Substitutions in a minibinder against a phage head-tail joining protein

The target is the phage head-tail joining protein from Arsenophonus.

Target sequence: MRLPNMARTIRRFSQPLTFITEVITTKDFKPDFAVTRKSIEGVISSLPDEAINKDSLDWSLEYFTVHVQPKYADLLGVYLEYKGKIFKSINRKDYSDYGYVRYVFEEVKDSEMVGRLTQ

Starting binder sequence: QSLKELAREIADKLIEKAIKKVKKEAEDEEDIKELKALEIVREKEEEFVEKLAKIAKKRNLSRDKIILSANQLFLQMLEEAYANQ

Predicted structure:
């Protein structure tokens, strides 16, 4: 049985989400950062229950899954700002043949990093 | 309010809102397929509610986190309903 193309469903139930991209550059022989905010339509959800039981996850952190349209498959240095917190993309699976790309986001607790990414 | 009652409230709102949105926006045969898949999910609402309540209890989830779990389960059940058409 072939899996259905979910692109229309993902589009229909998407909401605007704030994605942040970060590029590390050098300015005056010192590290510098270029931070860009983008509004990207996506469906945000929890992790699947079976994924939550994997030993590789840090149970003290929050995790989200985000489904986006395939045209957002090639984002670099990706973070999500959601309800006042910053999350880092830790996994991306390109299911474009089924109409979506799936990101997994992990909470960032590093206050210096959060400060840099939020301004 | 019991956890099962909260799960039912969240699931019912999600499913009914989704069906209403597709009915309002439907234009072609693919939209009709989506509506039929949603009706299958609605027919299985008790299964949805039971799964959601179990997850919420196991993880001691707040209302906001139950809503996110409902989104995950909804997409999973909808994809399965599509595949069975």
């Amino acid at each position: 049985m072939r899996l259905p193309n979910m692109a229309r469903t993902i589009r229909r139930f998407s909401q605007p989400l704030t994605f942040i991209t970060e590029v590390i550059t050098t300015k005056d022989f010192k590290p510098d950062f270029a931070v860009t905010r983008k509004s990207i339509e996506g469906v945000i959800s929890s992790l699947p229950d079976e994924a939550i039981n994997k030993d590789s996850l840090d149970w003290s952190l929050e995790y989200f899954t985000v489904h986006v349209q395939p045209k957002y498959a090639d984002l670099l240095g990706v973070y999500l700002e959601y309800k006042g917190k910053i999350f880092k993309s830790i996994n991306r699976k390109d299911y474009s043949d089924y109409g979506y790309v799936r990101y997994v986001f992990e909470e960032v607790k590093d206050s210096e990093m959060v400060g840099r990414l939020t301004q | 309010q019991s956890l099962k009652e909260l799960a039912r409230e969240i699931a019912d709102k999600l499913i009914e809102k989704a069906i209403k949105k597709v009915k309002k926006e439907a234009e072609d045969e693919e939209d009709i397929k989506e509506l039929k898949a949603l009706e299958i999910v609605r027919e299985k609402e008790e299964e949805f509610v039971e799964k959601l309540a179990k997850i919420a209890k196991k993880r001691n989830l707040s209302r906001d986190k139950i809503i996110l779990s409902a989104n995950q389960l909804f997409l999973q059940m909808l994809e399965e309903a599509y595949a069975n058409q």

All structures and effects on binding described here are computed predictions, not laboratory measurements.

Trial 1. Should the binder carry Asp31Asn and Leu68Gly, its predicted affinity falls far below that of the starting design, which remains the running best. Asp31, in helix 2, forms salt bridges with target Arg8 and Arg12. Leu68, in helix 3, rests against target Ile44, Ser45 and Phe64, and its backbone hydrogen-bonds to that of Ser46. The variant cannot be placed reliably on the target, and either the lost charge or the lost hydrophobic side chain could be responsible.

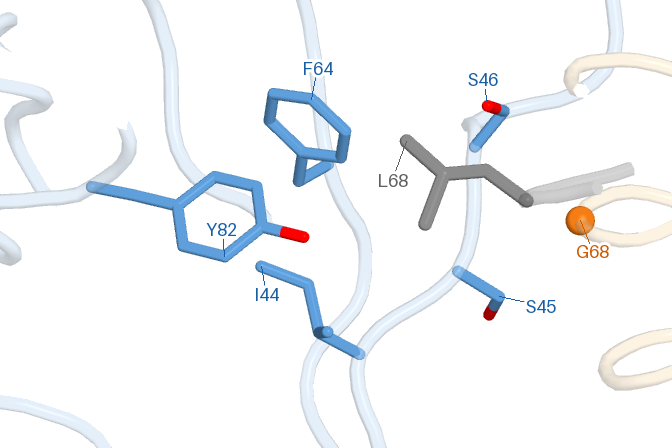
Leu68Gly near target Ile44, Ser45, Ser46 and Phe64, with the old side chain gray, the new one orange and target residues blue. These views use one predicted model apiece and draw its polar contacts as dashes; the text goes by what most predictions agree on, which may be fewer bonds.

Trial 2. Variant Glu34Asp is predicted to be affinity-lowering and is dropped. Glu34, in helix 2, hydrogen-bonds to target Thr9, pairs with Arg12 and lies against both. Aspartate forms salt bridges with target Arg8 and Arg12 but lets go of Thr9, while binder Asp28 loses its own bridge to Arg8. Since the charge is unchanged, glutamate's extra reach probably matters.

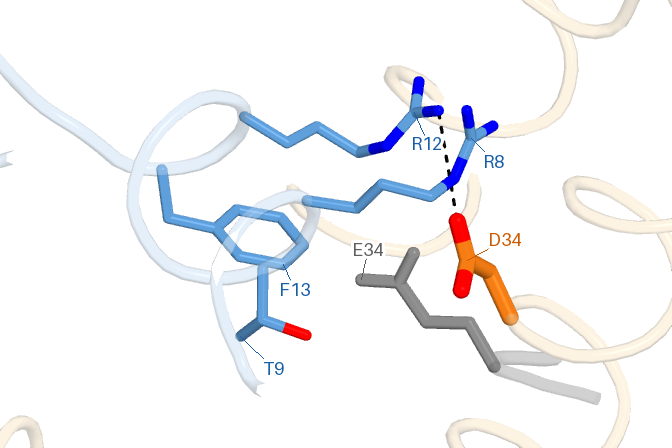
Glu34Asp with target Arg8, Thr9, Arg12 and Phe13.

Trial 3. The binder with Leu68Lys, Asn71Ser and Glu79Asp is a much weaker predicted hit than the running best. All three sit in helix 3, where Asn71 hydrogen-bonds to the backbone of target Ile44 and Glu79 touches target Met6. No dependable binding mode emerges. Putting a charge beside target Phe64 and shortening two contacting side chains are all plausible costs.

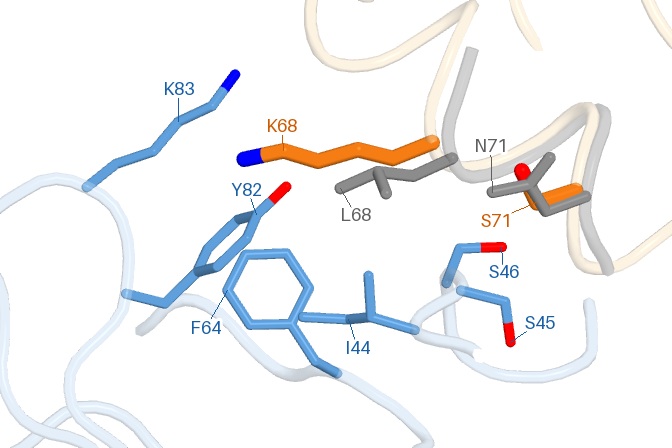
Leu68Lys and Asn71Ser, overlaid on the earlier design's pose, with target Ile44, Ser45, Phe64 and Lys83.

Trial 4. The Ile55Arg variant is set against the running best, and its modelled binding is superior. Ile55, in helix 2, only grazes target Asp49, whereas the long, positive arginine forms a salt bridge with it. That pairing likely explains the gain, which comes even though binder Gln72 loses a hydrogen bond to target Ser45. Arg55 is carried forward.

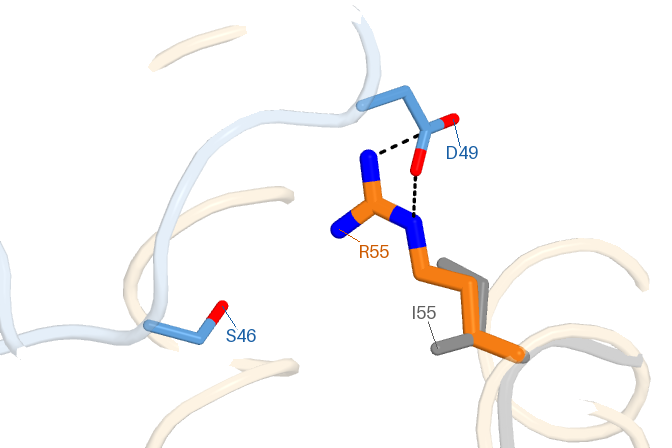
Ile55Arg with target Ser46 and Asp49.

Trial 5. Basically, Leu75Gly pushes predicted binding sharply downward. Leu75, in helix 3, sits against target Ile10 and His67, and glycine keeps no lasting contact. Binder Phe74 also comes off target Phe13, and the new bridge from Arg55 to target Asp49 disappears. Lost packing, perhaps compounded by glycine's tendency to loosen helices, appears to unsettle the wider interface. Leu75 stays.

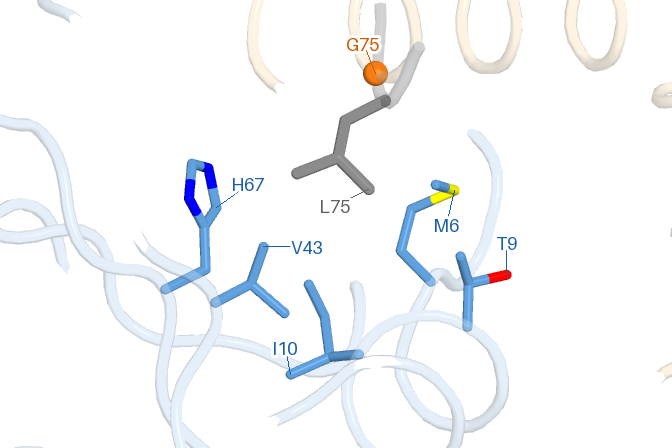
Leu75Gly with target Ile10, Val43 and His67.

Trial 6. If Glu25Asp, Glu30Asp and Leu68Gln are introduced, the computed verdict for binding is severe impairment. In the running best, Glu25 in helix 1 pairs with target Arg12, and Glu30 in helix 2 leans on target Arg8. The variant shortens both acids and makes position 68 polar. Its placement on the target is too uncertain to show which contacts suffer.

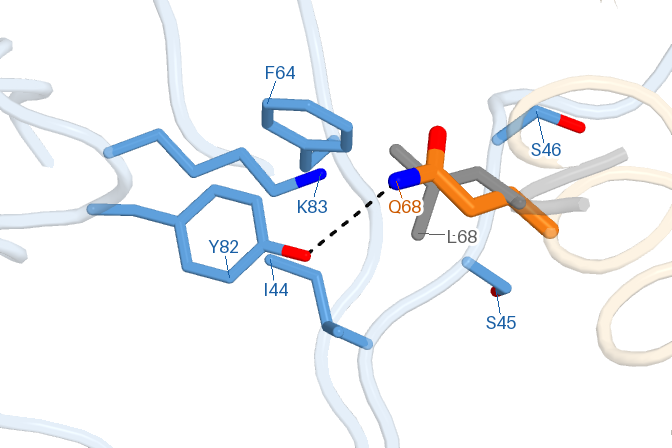
Leu68Gln with target Ile44, Ser45, Ser46 and Phe64.

Trial 7. Should the binder carry Leu68Gln, Gln72His and Glu79Met, its affinity is expected to fall steeply. Beforehand, Gln72 in helix 3 meets target Ser46 and Pro48, and Glu79 meets target Pro4 and Met6. Afterwards there is no trustworthy complex to inspect. Replacement of Leu68 is the recurring suspect, although the other substitutions may contribute.

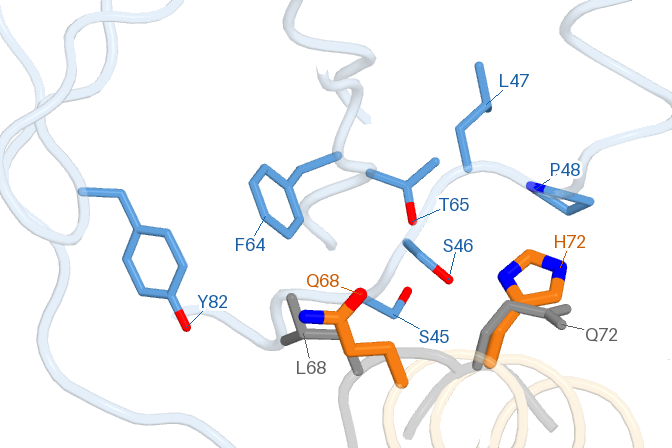
Leu68Gln and Gln72His with target Ser45, Ser46, Pro48 and Phe64.

Trial 8. Variant Asn84Glu is predicted to be affinity-preserving. Asn84, at the end of helix 3, just brushes target Met1, and glutamate finds no stable partner. The position seems too peripheral for the added charge to count, and the running best is unchanged.

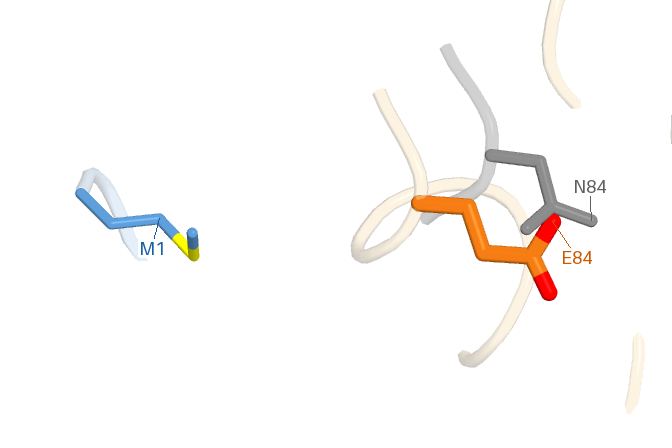
Asn84Glu with target Met1.

Trial 9. The binder with Ala18Gly and Leu73Ile is a stronger predicted hit than the running best. Ala18, in helix 1, lies against target Phe13. Glycine scarcely reaches that ring, which now meets binder Leu14 and loses binder Lys21. Position 73, in helix 3, has no persistent target contact with either side chain. Repacking around Phe13 may help, but the contacts do not clearly explain the gain. Both substitutions are carried forward.

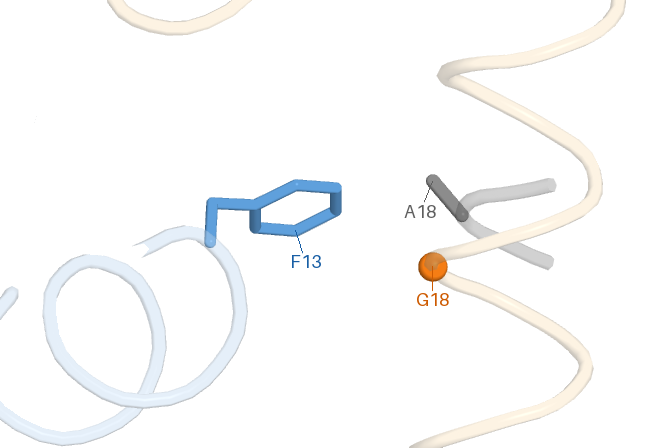
Ala18Gly with target Phe13.

Trial 10. The variant with Arg55Ile and Gln72Phe is set against the running best, and its computed binding is inferior. Isoleucine gives up the salt bridge to target Asp49. Gln72 lies along target Ser46, Leu47 and Pro48, while phenylalanine contacts Ser45 and Pro48, with a backbone hydrogen bond to Ser45. Trial 4 suggests that losing the arginine is costly, though the phenylalanine's share is unknown. Neither is kept.

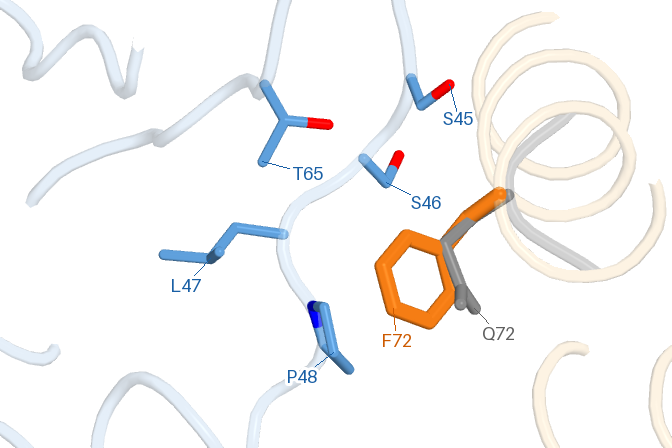
Gln72Phe with target Ser45, Ser46, Leu47 and Pro48.

Trial 11. Basically, Glu27Lys leaves predicted binding about where it is. This binder loop position holds no regular contact with the target before or after, which is presumably why a charge reversal is tolerated. Glu27 stays.

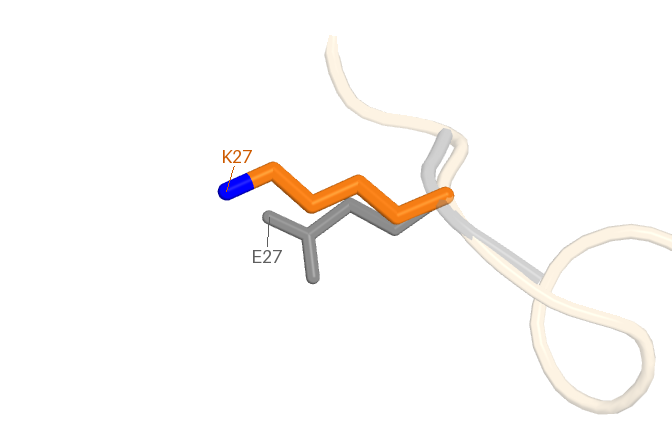
Glu27Lys, with no target residue near enough to be drawn.

Trial 12. If Asp31Leu, Phe74Asp and Leu75Met are introduced, the predicted verdict for binding is major impairment. Leu31 touches target Arg8 but cannot replace the salt bridges to Arg8 and Arg12. Asp74 hardly reaches target Phe13, against which Phe74 packs. Met75 keeps target Val43 and His67 but trades Ile10 for Phe13. Binder Leu78 picks up target Thr9 and Phe13, apparently too little to offset the lost charge pairing and aromatic contact.

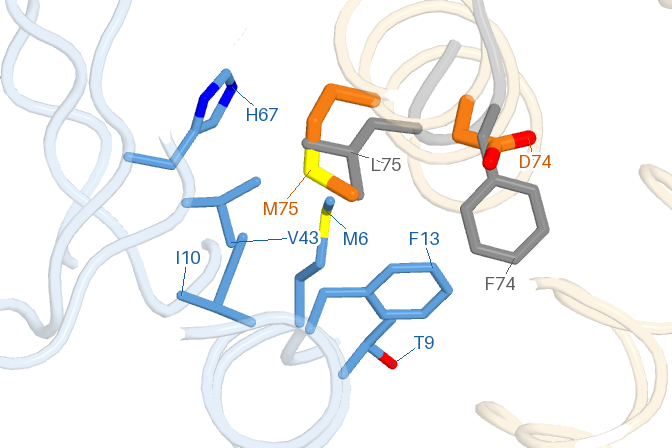
Leu75Met and Phe74Asp with target Ile10, Phe13, Val43 and His67.

Trial 13. Should the binder carry Ser69Ala, its modelled affinity holds roughly steady. Ser69, in helix 3, hydrogen-bonds to target Ser46, which alanine merely skims. The bond seems to add little, perhaps because water can satisfy these hydroxyls about as well. The running best keeps Ser69.

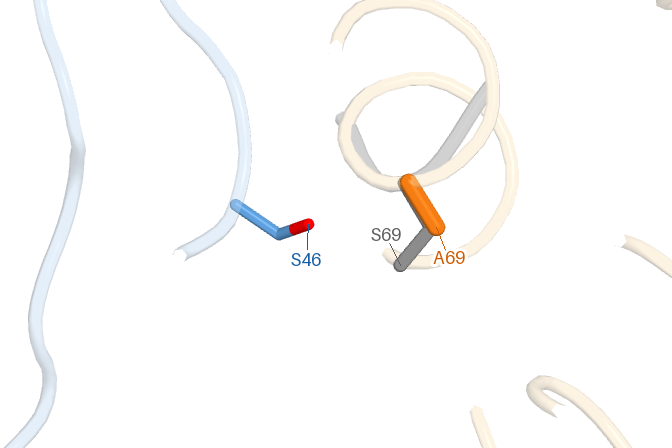
Ser69Ala with target Ser46.

Trial 14. The variant with Asp31Pro, Gln72Ile and Leu75Phe is predicted to be strongly affinity-lowering. It has no convincing position on the target, so explanations rest on the old contacts. Proline removes the acid that pairs with target Arg8 and Arg12 and may distort helix 2. Isoleucine puts a branched side chain beside target Pro48, and phenylalanine may be too bulky for the site formed by target Ile10, Val43 and His67.

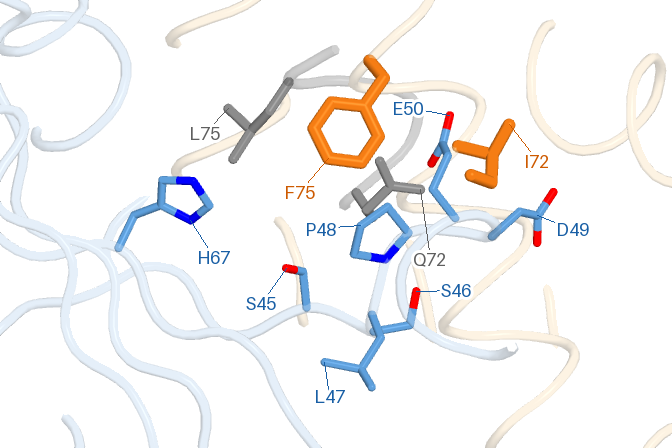
Leu75Phe and Gln72Ile, overlaid on the earlier design's pose, with target Ser46, Leu47, Pro48 and His67.

Trial 15. The binder with Leu75Lys and Tyr82Val is a far weaker predicted hit than the running best. Lys75 retains target His67 but loses Ile10 and Val43, nonpolar partners that probably suit a charged side chain poorly. Further along helix 3, Val82 keeps target Pro4 but lacks the tyrosine's contact with Met6 and hydrogen bond to Thr9. The two effects cannot be separated.

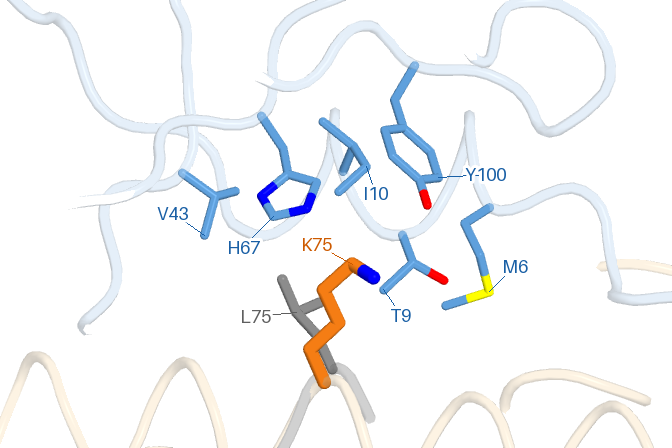
Leu75Lys with target Ile10, Val43, His67 and Tyr100.

Trial 16. The variant with Leu14Phe and Leu68Lys is set against the running best, and its modelled binding is markedly inferior. Phe14, in helix 1, loses the leucine's contact with target Phe13. Lys68 preserves the contacts of Leu68 and even hydrogen-bonds to target Tyr82, but its positive charge lies close to target Lys83. Binder Lys65 also loses its salt bridge to target Glu62. Repulsion may contribute here, though it cannot explain the earlier glycine and glutamine variants. A preference for a nonpolar side chain at position 68 would fit them all.

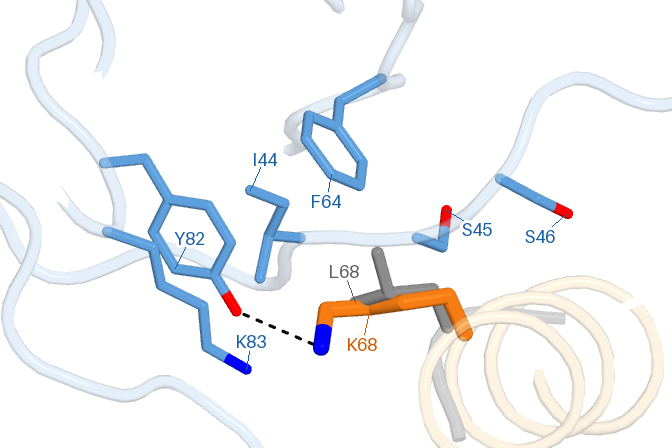
Leu68Lys with target Ile44, Phe64, Tyr82 and Lys83.

Trial 17. Together, Gly18Glu, Leu68Gln and Glu79Lys push predicted binding far downward. They put an acid near target Phe13, an amide where leucine meets target Ile44 and Phe64, and a reversed charge beside target Met6. The resulting complex is too uncertain to yield contacts. Every variant replacing Leu68 fares badly, but none replaces it alone.

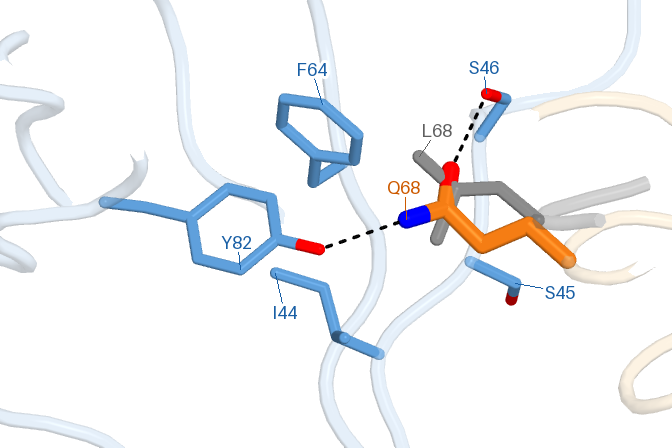
Leu68Gln with target Ile44, Ser45, Ser46 and Phe64.

Trial 18. If Asn71Gln, Gln72Asp and Tyr82Leu are introduced, the computed verdict for binding is improvement. Gln71 keeps the hydrogen bond to the backbone of target Ile44 but no longer lies against Val43 and Ser45. Asp72 retains only target Pro48, and Leu82 only target Pro4. Elsewhere, binder Arg59 gains a hydrogen bond to the backbone of target Leu47, and binder Glu79 and Ala83 settle against target Pro4. Since the substituted residues themselves lose contacts, the benefit may come from a small reseating of the helices. All three are carried forward, with no single one creditable.

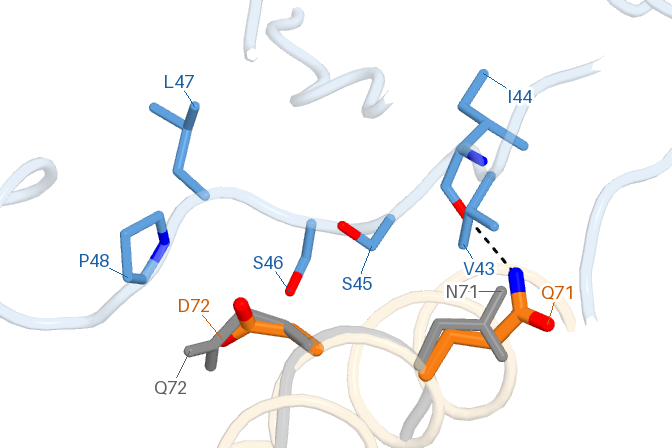
Gln72Asp and Asn71Gln with target Val43, Ile44, Ser45 and Pro48.

The overall best is the design from trial 18, carrying Ala18Gly, Ile55Arg, Asn71Gln, Gln72Asp, Leu73Ile and Tyr82Leu. It is predicted to bind far better than the starting design, and its interface is modelled with confidence.

Final binder sequence: QSLKELAREIADKLIEKGIKKVKKEAEDEEDIKELKALEIVREKEEEFVEKLAKRAKKRNLSRDKIILSAQDIFLQMLEEALANQ

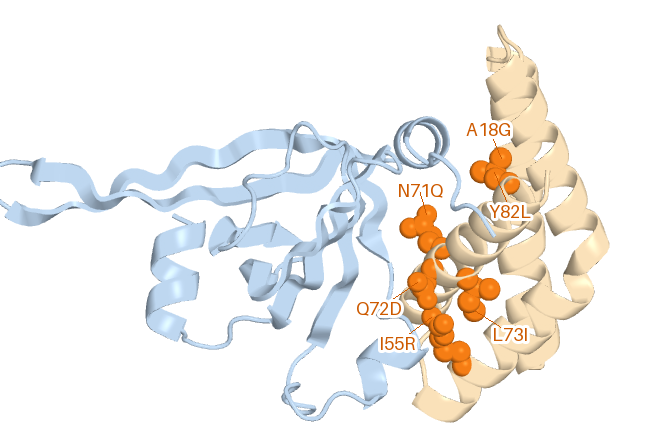
The whole final complex, with the target pale blue, the binder pale orange and side chains that differ from the start as orange spheres.

The predictions favor a binder with a hydrophobic face on helix 3: Leu68 against target Ile44 and Phe64, Leu75 against target Ile10, Val43 and His67, and Phe74 against target Phe13. Only Leu75 is tested alone, so the other two are inferred from combined substitutions. Alongside them, either asparagine or glutamine at binder position 71 can bond to the backbone of target Ile44, and leucine at binder position 82 can cover target Pro4.

Around this face, the predictions favor complementary charges with enough reach. Binder Glu25, Asp28, Asp31 and Glu34 engage target Arg8 and Arg12, with glutamate preferred to aspartate at 34. Binder Arg55 pairs with target Asp49 and is the one gain traced to a single substitution. Binder Asp64 and Lys65 pair with target Lys83 and Glu62, respectively, though neither is varied.

The modelled results argue against glycine at binder position 75 and, less directly, against glycine or polar residues at 68, other replacements for Leu75, an acid at 74 and removal of the acid at 31. The substitutions tried at binder positions 27, 69 and 84 make little predicted difference.